The target was 7-cyano-7-deazaguanine synthase from Gammaproteobacteria, or possibly one domain of it: MSSVLVVYSGGLDSYTLLNKAMKKFDRIEAITFNYGQKHNKEIEYAKSNCAELNIKHEVVNLDLENILAGSALVGNIDIPEGNYDKEKMKQTIVPNRNMIMISVAASLVIKNNIEYLWYAAHSGDHEIYPDCRPEFIDKITAVLEICDYHKINFEAPFQNLSKSEIVSIGLSMGLDYSKTWTCYEGKEKPCGKCSACLERALSFEANNTEDPLNVVSN

The starting design was an 88-residue minibinder: GLSRREDIRRALELLRELAEQISGDEAERFVREDLSDRDLRLLRLIFDARKAGHINVFDARRMFANVGLRPKAARALARARRERRAAQ

Co-folded model of the target and the binder:
């Protein structure tokens, strides 16, 4: 029977990837990483969705703070001078994050005798994150084929897609995107002004569709 | 409509800041001829967030790619190259 482990953050892209996996594989498992992001809202959504879907789900805590203390974003950064700087802190806390997460996920793939490892990198990430680029994906794929006796089939199915194309795929599958969270603030409602909220809003606008999470205004 | 002219101006200003492959007269043609009204609204949203200081230039470049505009820009450049060759 075919099997896959999905790296699942609880955000838009990984939720779409998880649901794509459910249409293709007989056995689906998910792994979520807590790497010290400011708020656990995405992880809460990931846990809830996996419970609803009856998907075996591991949440792994990456305790890298002591090793990474003294980076440009640690020690001196309690409150950045602007809302913009505050939102960016989370994304730059863990250097080489994707390679770390993929490596840990590979161990679970081997332990559970899973055939595929799926990861939600996409073309928009290429502009900022070297560990999302096609060259990185190609090389890590080759490493994973030989890193253990158990062959790991690593894929990034969305790597050549924009975020708006990923949302288009999810809408065609009838996905309920109210079950996803992307805001950096982690309050009751999305703040509507951080880069994650804007990116999400743009992806729905490009699909001429209302974002169910941003519909309510008070 | 009248808001389209302002959206075109904002789009051109944004493209100059992003320093992408498409520039000059090619950028002018791209914005006026190849972008839909929805595309211009998407660029306006990115421009406004950039001007308000909510995103940096790297975020703006990522968002430009995320809404599918980079492939459109590449096709516009390819078309311009073909037309120059055909006119020779």
């Amino acid at each position: 029977m075919s099997s896959v482990l999905v790296v699942y953050s609880g955000g838009l892209d990984s939720y779409t990837l998880l649901n794509k996996a459910m249409k293709k594989f007989d056995r689906i498992e998910a792994i979520t990483f807590n790497y010290g992001q400011k708020h656990n809202k995405e992880i809460e959504y990931a846990k809830s969705n996996c419970a609803e879907l009856n998907i075996k789900h591991e949440v792994v805590n990456l305790d890298l703070e002591n090793i990474l203390a003294g980076s440009a974003l640690v020690g001196n950064i309690d409150i950045p001078e602007g809302n913009y700087d505050k939102e960016k802190m989370k994304q730059t806390i863990v250097p080489n994050r994707n390679m770390i997460m993929i490596s840990v996920a590979a161990s679970l793939v081997i332990k559970n005798n899973i055939e595929y490892l799926w990861y939600a990198a996409h073309s928009g990430d290429h502009e900022i994150y070297p560990d999302c680029r096609p060259e990185f994906i190609d090389k890590i794929t080759a490493v994973l084929e030989i890193c253990d006796y158990h062959k790991i089939n690593f894929e990034a199915p969305f790597q050549n897609l924009s975020k708006s194309e990923i949302v288009s795929i999810g809408l065609s599958m009838g996905l309920d995107y109210s079950k996803t969270w992307t805001c950096y603030e982690g309050k009751e409602k999305p703040c509507g002004k951080c880069s994650a909220c804007l990116e999400r809003a743009l992806s729905f606008e490009a699909n001429n569709t209302e974002d169910p999470l941003n519909v309510v205004s008070n | 409509g009248l808001s389209r002219r302002e959206d075109i101006r904002r789009a051109l200003e944004l493209l100059r800041e992003l320093a992408e492959q498409i520039s000059g007269d090619e950028a002018e043609r791209f914005v006026r001829e190849d972008l839909s009204d929805r595309d211009l609204r998407l660029l306006r949203l990115i421009f406004d967030a950039r001007k308000a200081g909510h995103i940096n230039v790297f975020d703006a470049r990522r968002m430009f790619a995320n809404v599918g505009l980079r492939p459109k820009a590449a096709r516009a450049l390819a078309r311009a190259r073909r037309e120059r060759r055909a006119a020779q």

The site centred on a target helix bearing S195, L198, E199, L202, E205 and A206, with Y84, K88, I128, S164 and K193 around it. The binder met this surface mainly through helices 3 and 4 and the loop between them. All structures and binding outcomes were estimated computationally, and none was measured. Each mutant was compared with the template, the best design up to that point. Below, mutations refer to the binder, and target residues are identified as such.

The first mutation, R38S, shortened a helix 3 arginine that rested on target A206. The complex was predicted to be about as tight as with the template, which was retained. Serine only grazed target N208, suggesting that the arginine had contributed little.

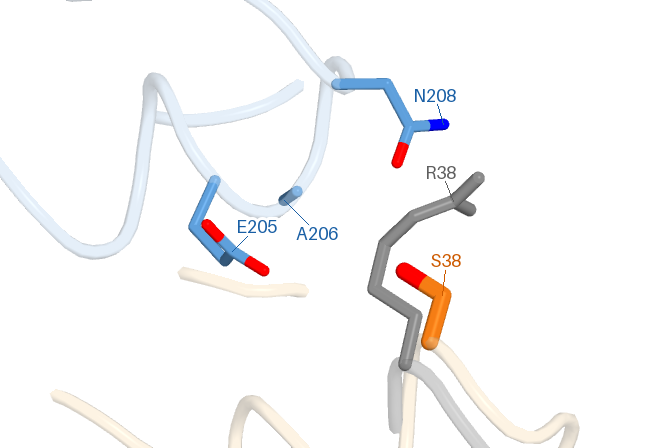
R38S near target E205, A206 and N208, with the old side chain in gray, the new one in orange and target residues in blue. Throughout, dashed lines are the polar contacts of just the one model drawn; the text counts only contacts that most of the models share.

V67M replaced a helix 4 valine that lay against target L202. In silico, it lowered affinity. No reliable bound arrangement emerged, so the cause remained uncertain, although a flexible methionine may have fitted this spot poorly.

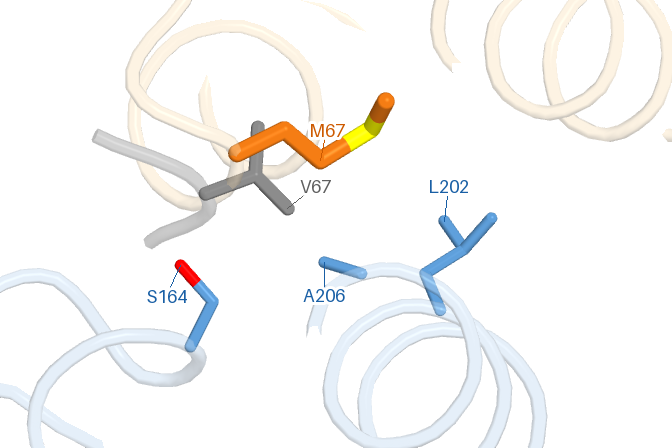
V67M with target S164, L202 and A206.

H54D altered a loop histidine in contact with target K193. The mutant was expected to equal the template and was not kept. Aspartate hardly reached the lysine and formed no salt bridge, which may explain why the complementary charge brought nothing.

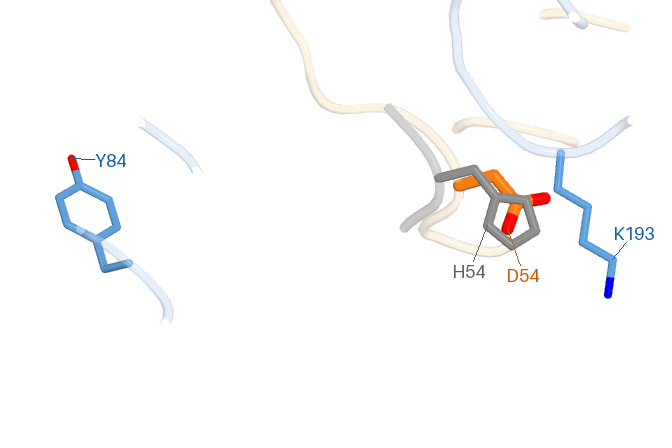
H54D with target Y84 and K193.

R62Y replaced a helix 4 arginine that touched target G124 and I128 and formed a salt bridge with target E199, but lay near the like charge of target K88. The modelled complex was about as tight as before, and the template stood. Tyrosine kept the packing and both touched and hydrogen-bonded to target E199. Elsewhere, binder L45 gained target E205, while binder F58 and N66 lost contacts with target I128 and K163, respectively. Gains and losses plausibly cancelled.

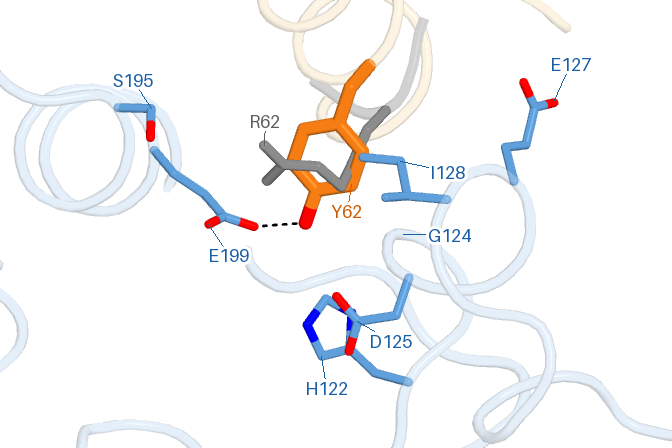
R62Y with target H122, G124, D125, E127, I128, S195 and E199.

L45D put an acid in place of a helix 3 leucine that sat on target L202. Computed affinity fell, and the binder could not be placed with confidence. A carboxylate would probably be costly to bury against leucine, particularly near target E205.

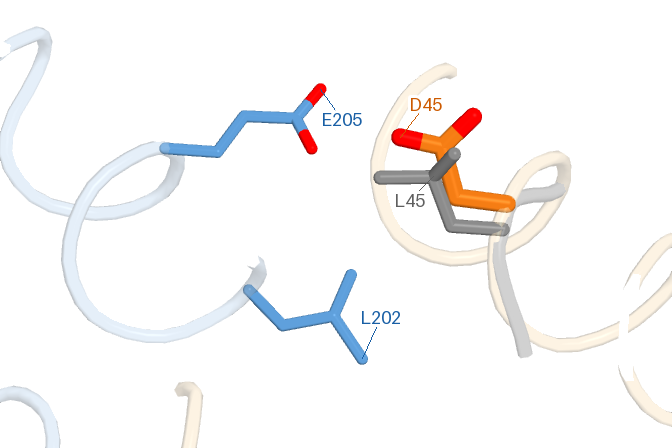
L45D with target L202 and E205.

R38M returned to the arginine on target A206. This mutant was expected to surpass the template and took its place. Methionine only brushed target E205, A206 and N208, while binder L45 gained contact with target E205. Since serine had made no difference, removing the charge seemed insufficient, and a long nonpolar chain may have helped helix 3 settle.

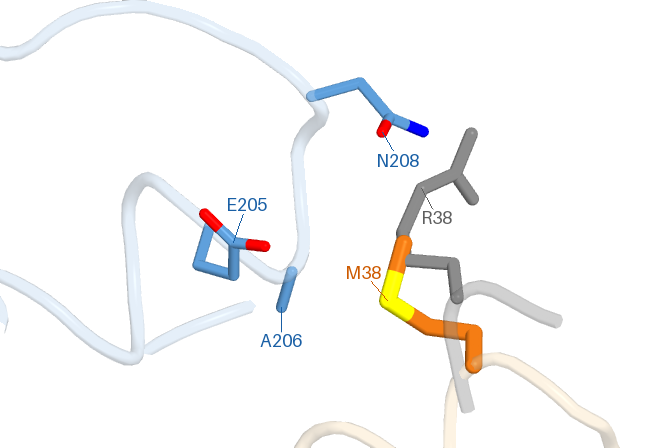
R38M with target E205, A206 and N208.

L42I changed a helix 3 leucine then resting on target E205 and A206. The complex was likely looser than with the template, and no dependable binding mode was found. Isoleucine branches nearer the backbone, which may have suited both the helix and the target surface less well.

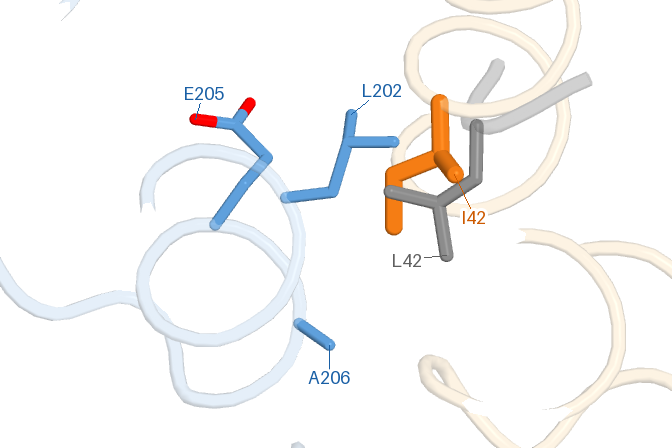
L42I with target L202, E205 and A206.

L69F enlarged a helix 5 residue with no consistent target contact. In silico, affinity decreased, and the mutation was set aside. Phenylalanine also stayed off the target, but binder L45 lost target E205 and binder N66 gained a hydrogen bond to the backbone of target K163. The effect was presumably indirect.

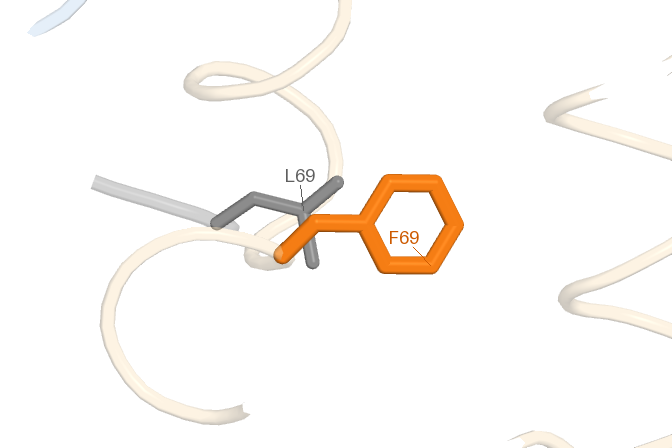
L69F, with no target residue close enough to be drawn.

I55V trimmed a loop isoleucine lying on target S195. Predicted binding matched the template, which was retained. Valine preserved the contact, although binder M63 lost its own with that serine. The extra carbon of isoleucine was apparently dispensable.

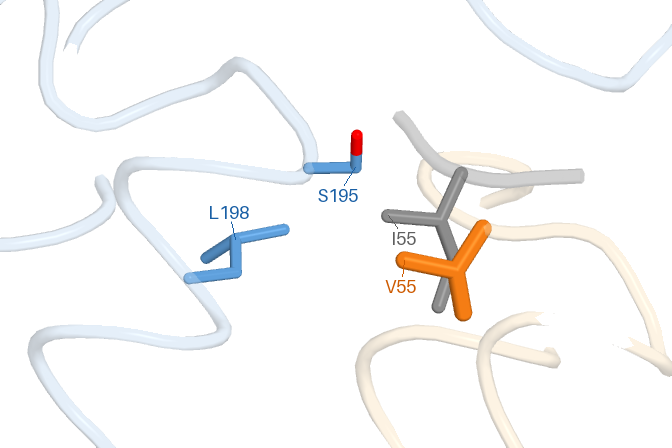
I55V with target S195 and L198.

The next mutant combined R41A, at a helix 3 arginine salt-bridged to target E205, with H54K, at the histidine then skimming target K193 and L198. The complex was likely looser, and its geometry was unresolved. Losing the salt bridge or placing one lysine beside another could each have been responsible.

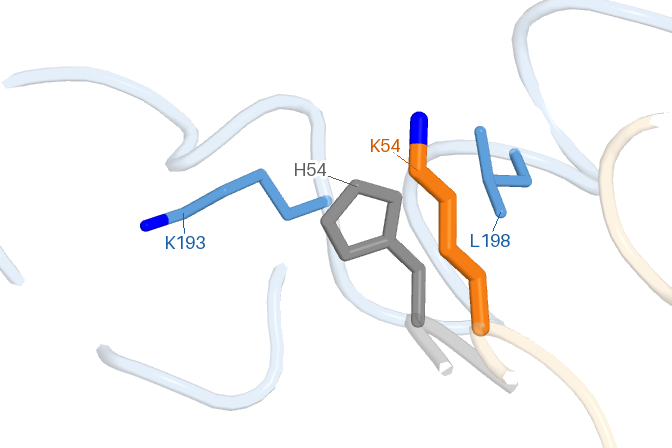
H54K with target K193 and L198.

E17N, at a helix 1 position without steady target contact, was paired with R41P, again at the partner of target E205. Computed affinity dropped, and no credible complex was obtained. Proline would both remove the salt bridge and strain helix 3, although a contribution from E17N could not be excluded.

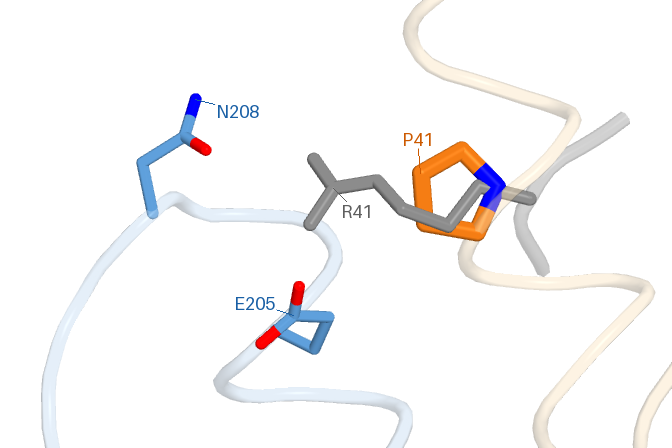
R41P with target E205 and N208.

M63F replaced a helix 4 methionine nestled among target S195, L198, E199 and L202. The mutant was expected to bind more tightly and became the template. The ring contacted target L198, E199 and L202, and binder L42 regained target L202, while binder R62 lost some packing on target E199. A rigid aromatic group probably covered the leucines more effectively.

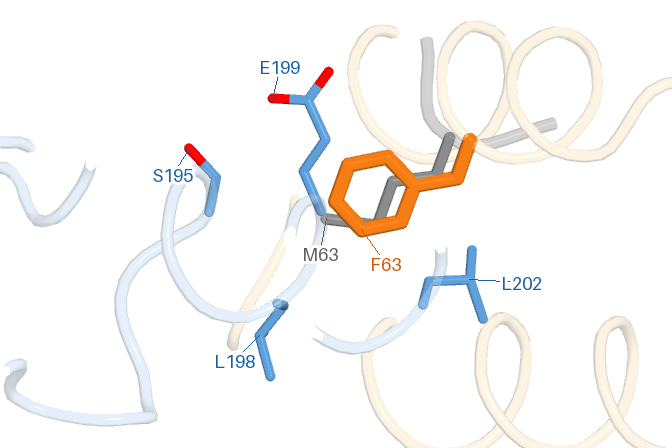
M63F with target S195, L198, E199 and L202.

N56D, at a loop residue touching target Y84, was then combined with V67Y, at the valine on target L202. The complex was likely tighter, and both mutations were carried forward. Aspartate made no lasting contact, whereas tyrosine lay against target S164, L202 and S203 and hydrogen-bonded to the backbone of target E199 and S203. Binder M38, A49 and H54 gained packing on target E205, L198 and K193, respectively, while binder R62 lost target G124 and binder N66 lost backbone hydrogen bonds. Unlike methionine, tyrosine offered a flat ring with a polar tip, a plausible advantage, but neither mutation was tested alone.

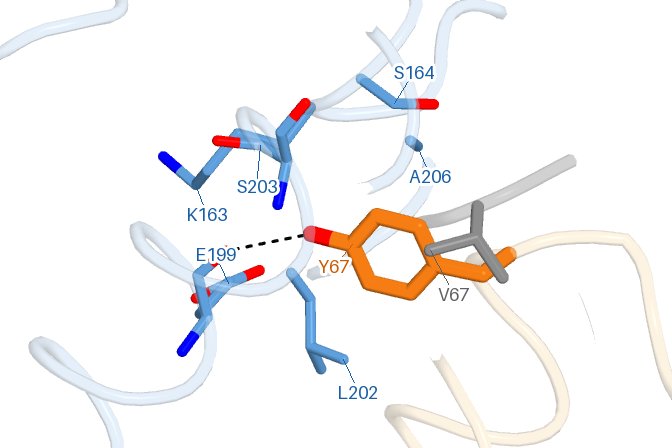
V67Y with target K163, S164, E199, L202, S203 and A206.

L42I was examined on this template, where the leucine touched target L202, E205 and A206. In silico, it again lowered affinity. Isoleucine kept target L202 and A206 but lost E205, consistent with leucine having the better shape for this surface.

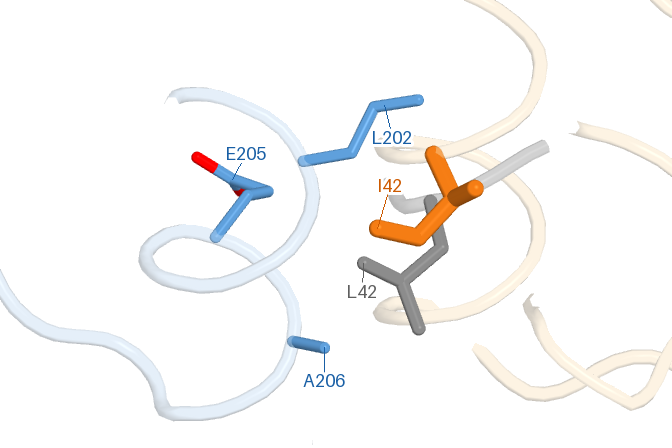
L42I with target L202, E205 and A206.

D39K reversed the charge of a helix 3 residue that had no stable target contact. The mutant was expected to fall far short of the template and gave no trustworthy bound structure. Interface contacts did not explain this, though the aspartate may have stabilised the arginine-rich binder itself.

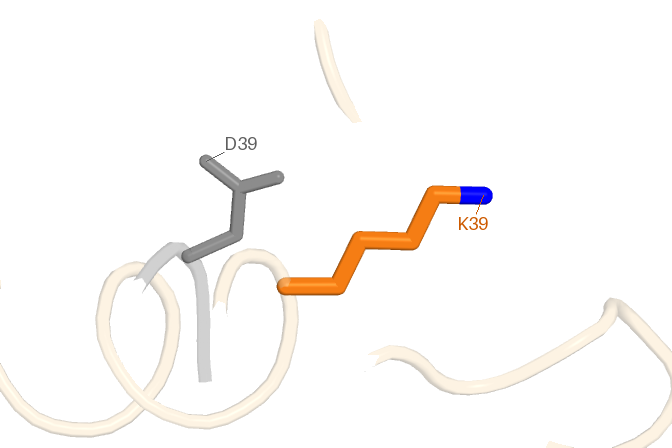
D39K laid onto the earlier design's pose, with no target residue close enough to be drawn.

L69F was also revisited, with the leucine still making no regular target contact. This time the complex was likely tighter, and the mutant became the template. Phenylalanine remained off the interface, and binder Y67 lost its packing on target S203 and its hydrogen bond to target E199. The contacts did not account for the gain, and the opposite outcomes suggested a dependence on the intervening mutations, perhaps through the binder's internal packing.

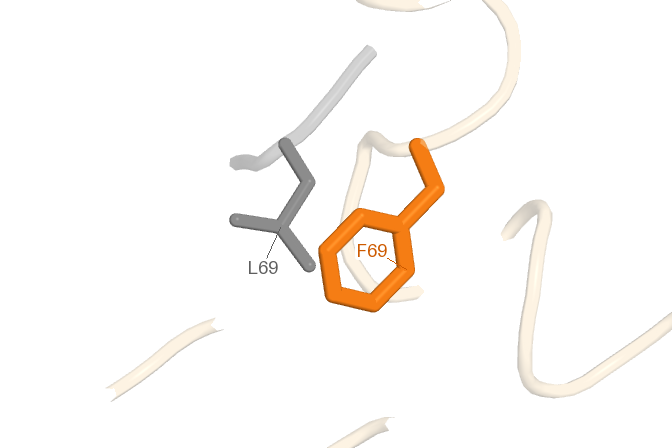
L69F, with no target residue near enough to be shown.

I46F and I55Y together enlarged a helix 3 isoleucine on target L202 and the loop isoleucine on target S195 and L198. Computed affinity fell sharply, and no convincing pose remained. Either ring may have crowded the target helix, but their effects could not be separated.

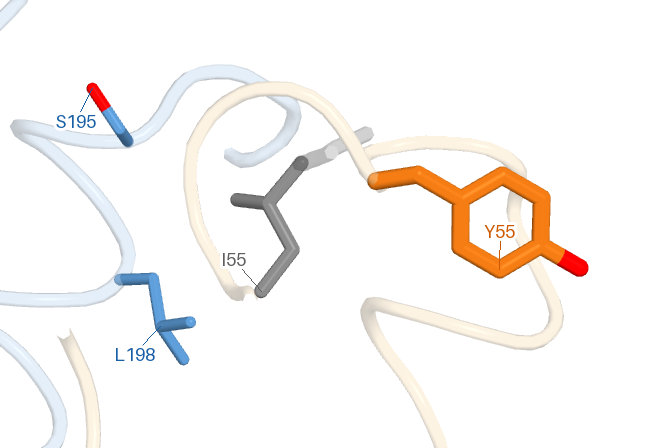
I55Y laid onto the earlier design's pose, with target S195 and L198.

The best design carried R38M, N56D, M63F, V67Y and L69F. It was predicted to bind far better than the starting design, through a confidently modelled interface: GLSRREDIRRALELLRELAEQISGDEAERFVREDLSDMDLRLLRLIFDARKAGHIDVFDARRFFANYGFRPKAARALARARRERRAAQ

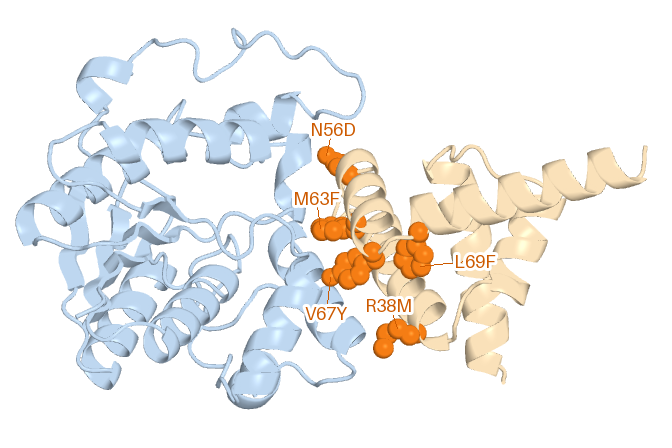
The final complex, with the target in pale blue, the binder in pale orange and side chains that differ from the start as orange spheres.

Overall, the predictions favored nonpolar coverage of target L198 and L202 by binder L42, L45, I46, A49, I55 and F63, with leucine preferred to isoleucine at 42 and phenylalanine to methionine at 63. At the edges they favored methionine at 38 and, alongside N56D, tyrosine at 67, where it could reach the target backbone. Binder R41, D59 and R62 supplied salt bridges to target E205, K88 and E199, respectively, although tyrosine served equally at 62. Aspartate at 54 and valine at 55 were likewise tolerated. The predictions disfavored an acid at 45, methionine at 67, lysine at 39, paired aromatic rings at 46 and 55, and both double mutants lacking R41. Phenylalanine at 69, away from the interface, was favored only once F63, D56 and Y67 were in place.